# A minibinder on a DnaB-like helicase domain

The binder covers a mostly helical surface of its target, where nonpolar side chains lie among polar ones and a proline-containing loop runs along one edge. The target is a DNA helicase DnaB-like N-terminal domain-containing protein from Actinomycetes, and the binder is a helical miniprotein of 63 residues.

Target sequence: MPPPEHDPTPPTPPAPADQEEPMTITASDMDTNTPAVDDQLGEAGLSFEEFPGGLGADLDTESTVTTGVEAAFLTALMWAPAPMAREVRQIMATGDRWDPFWSGMHREIFLAICAVLDGGAPPNPTLVQAHLFETGRLQKVEGHLLAIISPSRGPMVGGADLPHLAAKVVDQWYRRGYAGLLARMSQIRESVSVEELAGHWENLTGHQQRAEELWLTKRDQLAKL

Starting binder: SSPPPGSLFTEENREWLRSMREYISDESLKALGRRVLSDDPELVADFSATIDNLAAEDAAAAR

This is the structural model for those sequences.
């Protein structure tokens, strides 16, 4: 019989710091009455693993304005001179626990552009398509690629507006965070006890404040290009 | 080669479409264009005609 995977039981997480109060009431505190570890890891880790793009927003529909700006950005990026493309890629990198894209398909195309750039080549559409094919992803995104070359967006010659388009993608990500905060707080207002409201507000607005710091950093970086 | 007169697909678009045609059949590309570009029927027709034009170029070059 195959042995079970020999993963040793991970060490029990250390008890929370003795002065650290387990987080006050959070949205997760209503779940099962055993949320303390998850709440502490969420609060202590802070990361929530990401500032996700499109989480929940990609379910059924795409905003025409949002996807149009993302597509224009990707078009400009694929036609930009490689030095400029690399600078914008560095600022827009999603591997920093941040994903500015509303569309998961646009994120896939962006990652392919990054792979071509990391290989030392300009990210022209032919090389991006080849990478997507080689990694088994071309069929998944082929419709989005076709939309990116659609003449209805107008010509994207020379990549002249690339940093501005990147900044618009970042601004749209930041605005979605405000929409998410409002929607979540509205849900919490209706579903938790009055005693729990302040803790939820503090947690959610704290996360949004950290998003604001990230937004300002990206905007400042793009403005210097 | 130059794009056909009146087409919105530029030579750069045509080069990209040639690359896509290495991976996706003309029939499947036309179906994709009908779905993705459906809000603009004239663009759909232009796209399908562009695919046919590229196929005709291939046939002529094979002579």
């Amino acid at each position: 019989m195959p042995p079970p995977e020999h993963d040793p039981t991970p060490p029990t997480p250390p008890a929370p710091a003795d002065q650290e109060e387990p987080m006050t009431i959070t949205a997760s505190d209503m779940d099962t009455n055993t949320p303390a570890v998850d709440d502490q890891l969420g609060e202590a880790g802070l990361s929530f693993e990401e500032f996700p793009g499109g989480l929940g927003a990609d379910l059924d529909t795409e905003s025409t304005v949002t996807t149009g700006v993302e597509a224009a950005f990707l078009t400009a990026l694929m036609w930009a001179p490689a030095p400029m493309a690399r600078e914008v890629r560095q600022i827009m990198a999603t591997g920093d626990r941040w994903d500015p894209f509303w569309s998961g398909m646009h994120r896939e195309i962006f990652l392919a552009i990054c792979a071509v750039l990391d290989g030392g080549a300009p990210p022209n559409p032919t090389l991006v398509q080849a990478h997507l094919f080689e990694t088994g992803r071309l069929q998944k995104v082929e419709g989005h690629l076709l939309a990116i070359i659609s003449p209805s967006r107008g010509p994207m010659v020379g990549g002249a507006d690339l940093p501005h388009l990147a900044a618009k993608v970042v601004d749209q990500w930041y605005r979605r965070g405000y929409a998410g905060l409002l929607a979540r707080m509205s849900q919490i207002r209706e579903s938790v006890s009055v005693e729990e409201l302040a803790g939820h507000w503090e947690n959610l607005t704290g996360h949004q404040q950290r998003a604001e710091e990230l937004w300002l950093t990206k905007r400042d970086q793009l403005a210097k290009l | 080669s130059s794009p056909p007169p009146g087409s919105l697909f530029t030579e750069e678009n045509r080069e990209w479409l040639r690359s896509m045609r290495e991976y996706i059949s003309d029939e499947s590309l036309k179906a994709l264009g009908r779905r993705v570009l459906s809000d603009d029927p004239e663009l759909v027709a232009d796209f399908s005609a562009t695919i046919d034009n590229l196929a005709a170029e291939d046939a002529a070059a094979a002579r």

All structures and binding outcomes here are computed, so experiments might show something different. Each variant is made from the best design so far, called the parent, and compared with it. Substitutions are always in the binder.

## Helix 2 and the patch around target L146

Q: Binder L32, in helix 2, rests against target E142, G143 and L146. Is a gain, a loss or no change predicted from L32V?

A: A loss, and the parent stays. The variant cannot be placed reliably on the target. Valine is shorter and branches nearer the backbone, so it may not reach the surface that leucine covers.

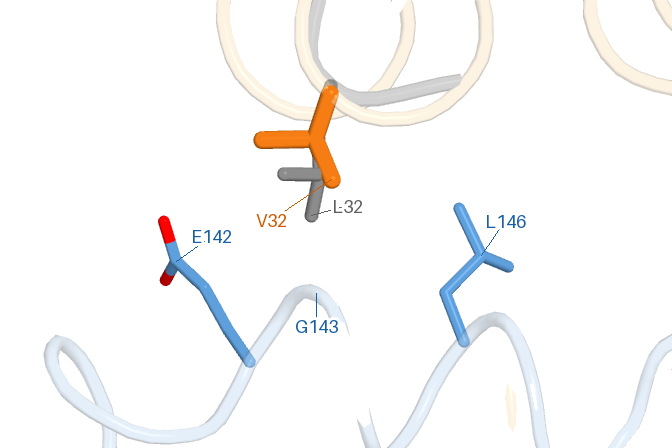
L32V laid onto the parent's pose, with the old side chain gray, the new one orange and target E142, G143 and L146 blue. In every panel, a dashed line is a polar contact in that particular model; the text goes by what most predictions agree on, which may be fewer bonds.

Q: Binder L37, also in helix 2, only grazes target S150. Rank L37F against the parent: which is predicted to bind more strongly?

A: The variant, which becomes the parent. F37 lies against target L146 and S150, and binder V36 also gains contact with L146. The larger ring probably fills space that leucine leaves open.

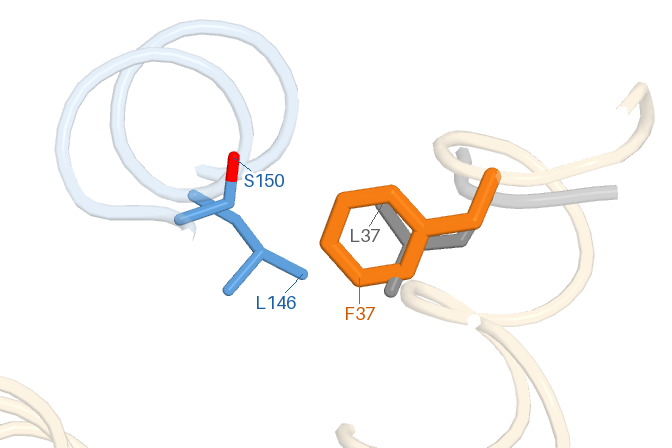
L37F beside target L146 and S150.

Q: L32T puts threonine in place of the leucine touching target E142, G143 and L146. Is this variant predicted to bind more strongly?

A: No, it is predicted to bind more weakly and is set aside. Its placement is uncertain. Threonine shares valine's short, branched shape, which suggests that both lack the reach or helix-forming tendency of leucine.

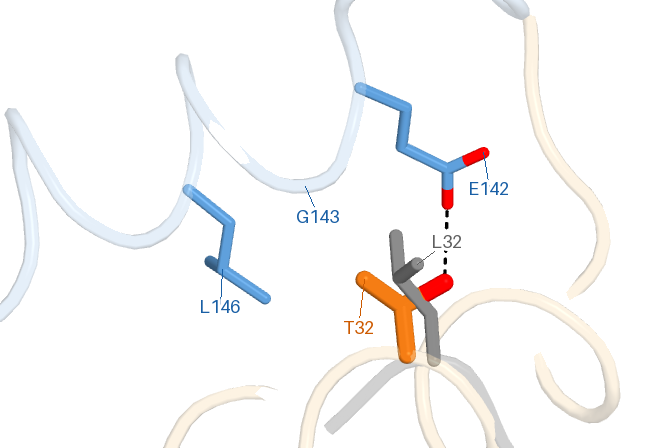
L32T beside target E142, G143 and L146.

## The edge around target P151

Q: Binder N13, in helix 1, hydrogen-bonds to the backbone of target I149. Gain, loss or no change from N13Y?

A: Essentially no predicted change, so N13 stays. The tyrosine lies along target I149, S150 and P151, while binder W16 adds a hydrogen bond to target Q129 and contacts with L145 and L146. These additions may roughly offset the lost backbone bond.

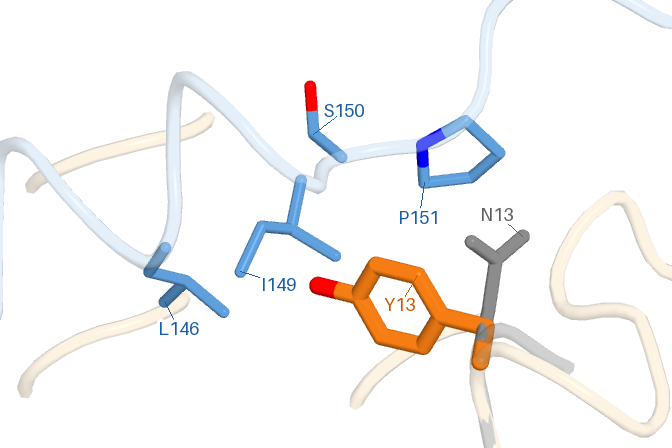
N13Y with target L146, I149, S150 and P151.

Q: Binder F9, in the loop before helix 1, sits against target P151. Which is expected to bind more strongly, F9L or the parent?

A: The parent, by a wide margin. No dependable bound arrangement emerges for the variant. Aromatic rings often stack well on proline, and leucine probably cannot replace that flat face.

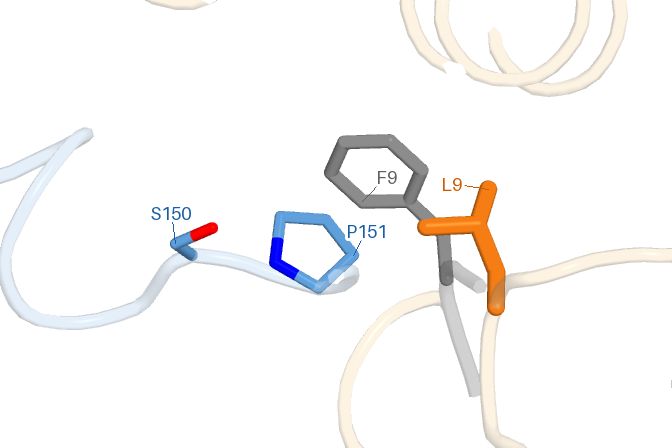
F9L near target S150 and P151.

Q: F9W+L32R changes both the ring on target P151 and the leucine on target E142, G143 and L146. Is stronger binding predicted?

A: No, predicted binding is far weaker, and neither substitution is kept. The binder's position is unresolved. Tryptophan may be too bulky, or arginine's charge may suit the leucine's site poorly despite nearby target E142, but their effects cannot be separated.

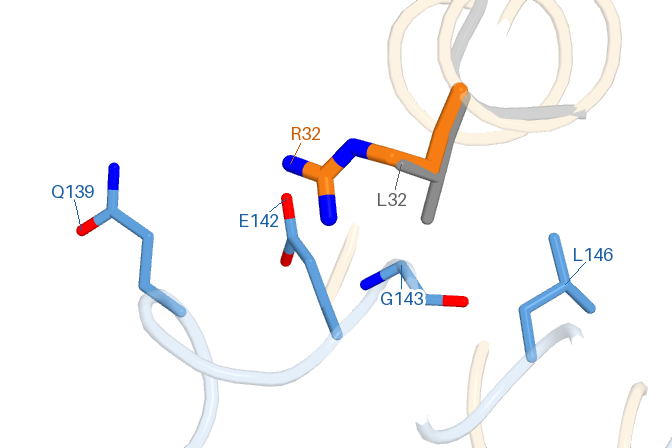
L32R laid onto the parent's pose, with target Q139, E142, G143 and L146.

## Across the target's helical face

Q: Binder M20, in helix 1, touches target Q129 and L145, and binder loop residue D40 forms a salt bridge with target R153. Gain, loss or no change from M20P+D40Y?

A: A large predicted loss, so the parent stands. The modelled complex is unreliable. Proline tends to disrupt helices and tyrosine lacks the charge for a salt bridge, so either could be responsible.

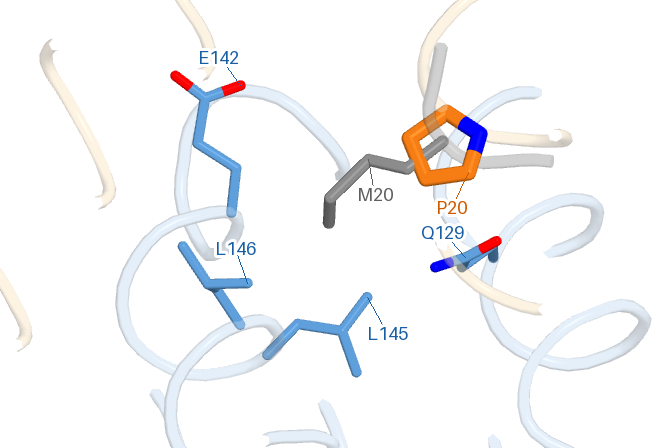
M20P laid onto the parent's pose, with target Q129, E142, L145 and L146.

Q: Binder V36, in helix 2, nestles against target G143, L146 and A147. How does V36S rank against the parent?

A: The parent is predicted to bind far more strongly and is retained. The variant has no well-defined placement. Glycine and alanine offer a flat, largely nonpolar patch, which a small polar serine probably covers poorly.

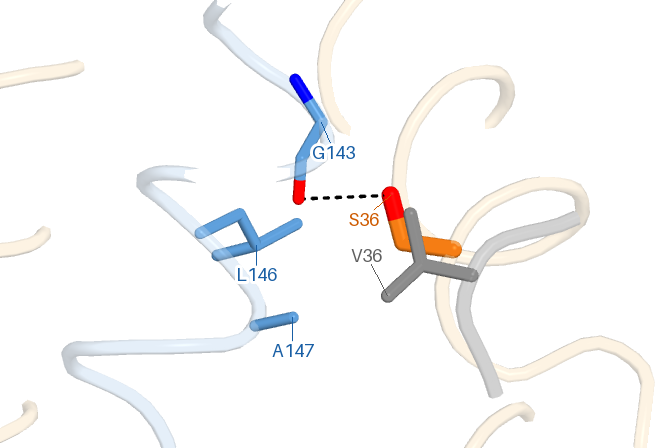
V36S with target G143, L146 and A147.

Q: Binder Y23, in helix 1, contacts target F133 and L138, while binder F47, in helix 3, meets target L146. Is Y23F+F47W predicted to bind more strongly?

A: No, it is predicted to bind much more weakly and is dropped. There is no trustworthy structure to inspect. Both positions remain aromatic, so the missing hydroxyl, the larger ring or both may matter.

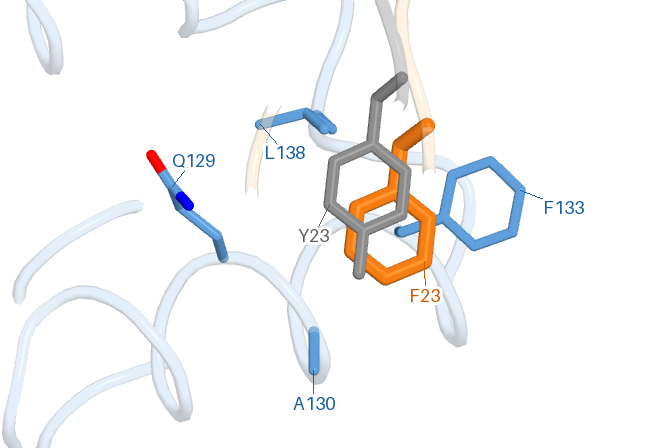
Y23F with target Q129, A130, F133 and L138.

Q: Binder W16, in helix 1, touches target W79, P125 and I149, and binder D40 pairs with target R153. Gain, loss or no change from W16M+D40W?

A: A large computed loss, leaving the parent in place. How the variant would sit is unclear. Trading the salt bridge for a bulky ring is a plausible cost, though the pair does not isolate either substitution.

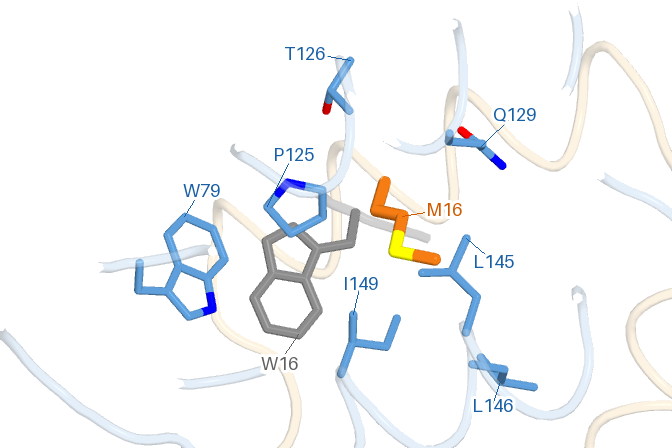
W16M among target W79, P125, T126, Q129, L145, L146 and I149.

Q: Neither binder E22, in helix 1, nor L29, in helix 2, touches the target consistently. Which is predicted to bind more strongly, E22K+L29F or the parent?

A: The variant, and both substitutions carry forward. F29 reaches target L146, K22 makes no lasting contact, and binder I24 loses touch with target E142. Added nonpolar cover on L146 is a likely reason, but the charge reversal could also contribute.

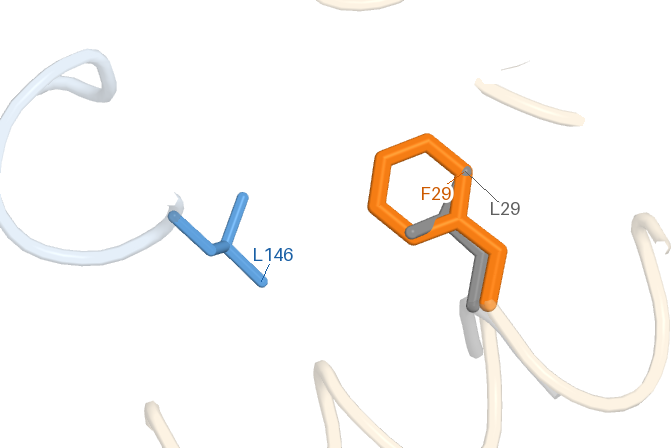
L29F beside target L146.

Q: W16A puts a methyl side chain in place of the binder ring that meets target W79, P125 and I149. Is this variant predicted to bind more strongly?

A: Yes, predicted binding is far stronger, and it becomes the parent. A16 keeps those contacts, and its backbone hydrogen-bonds to target Q129, as does that of binder M20. Binder N13 now touches target S150, and binder L17 reaches target I149. Alanine favors helices, and its small size may let helix 1 settle closer.

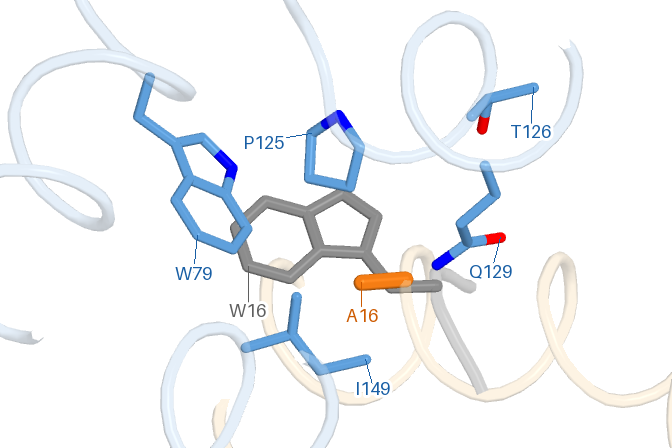
W16A with target W79, P125, T126, Q129 and I149.

## Around target S150 and Q129

Q: Binder F37 lies against target L146 and S150. Gain, loss or no change from F37I?

A: A large predicted loss, so F37 stays. Isoleucine loses target L146 and merely brushes S150, which binder N13 also stops touching. Like leucine here, it seems too small to span the gap.

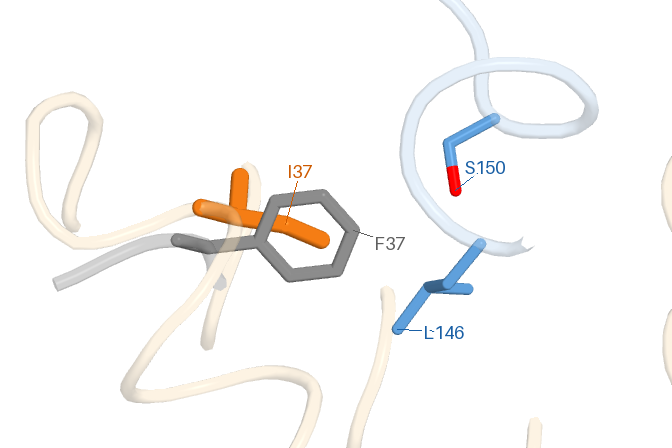
F37I beside target L146 and S150.

Q: Binder loop residue L8 contacts target P151 and R153. Binder S19, in helix 1, touches target T126 and hydrogen-bonds to Q129. Which is expected to bind more strongly, L8R+S19G or the parent?

A: Neither; they look equivalent, and the parent is kept. R8 retains target P151, G19 only skims target Q129, and binder M20 gains target I149. The lost contacts may matter little, or the changes may compensate for each other.

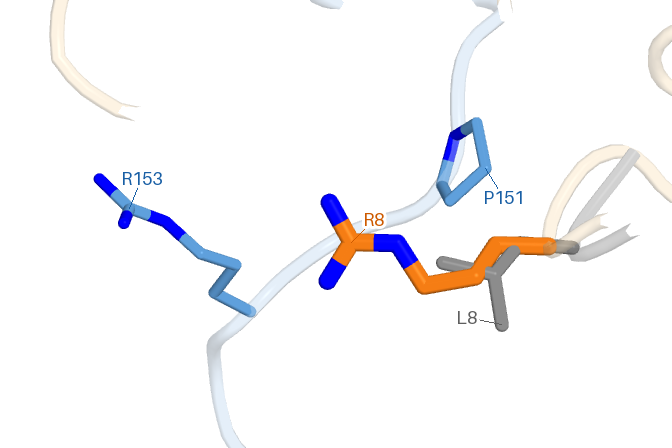
L8R near target P151 and R153.

Q: Binder M20 lies against target Q129, E142 and L145, with a backbone hydrogen bond to Q129. Is M20S predicted to bind more strongly?

A: No, it is predicted to bind far more weakly, and M20 remains. The variant finds no convincing position. Serine offers the same backbone, so the loss probably reflects the missing long, nonpolar side chain.

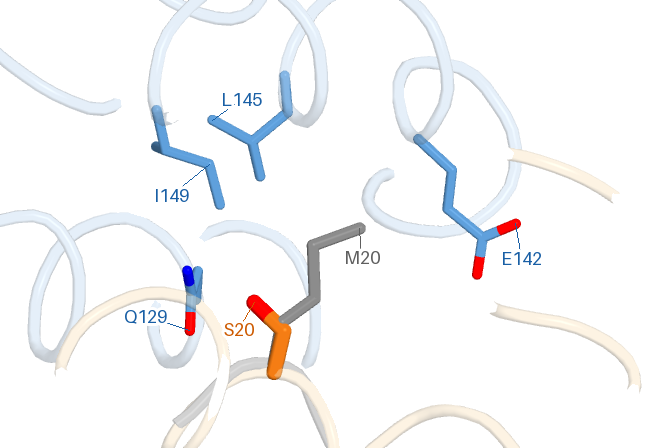
M20S laid onto the parent's pose, with target Q129, E142, L145 and I149.

## The whole interface

The best design carries W16A+E22K+L29F+L37F and is predicted to bind far more strongly than the start, with a confidently modelled interface.

Its sequence: SSPPPGSLFTEENREALRSMRKYISDESFKALGRRVFSDDPELVADFSATIDNLAAEDAAAAR

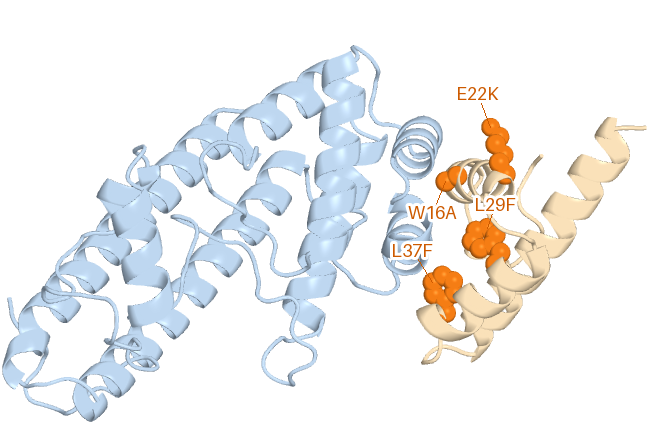
The final complex, with the target pale blue, the binder pale orange and side chains that differ from the start as orange spheres.

The predictions favor nonpolar cover around target L146, supplied by leucine at binder position 32, valine at 36 and phenylalanine at 37. Binder F29 and F47 join this cluster, though neither is tested alone. In helix 1, they favor a small alanine at 16 and a long methionine at 20, both with backbone bonds to target Q129. Against target P151, they favor phenylalanine at binder position 9.

Binder positions 8, 13 and 19 appear to tolerate the substitutions tried. The predictions argue against short, branched residues at 32, serine at 20 or 36, and giving up the ring at 9 or 37. On the weaker evidence of paired substitutions, they also favor keeping Y23, F47 and the D40 salt bridge to target R153, and avoiding proline at 20.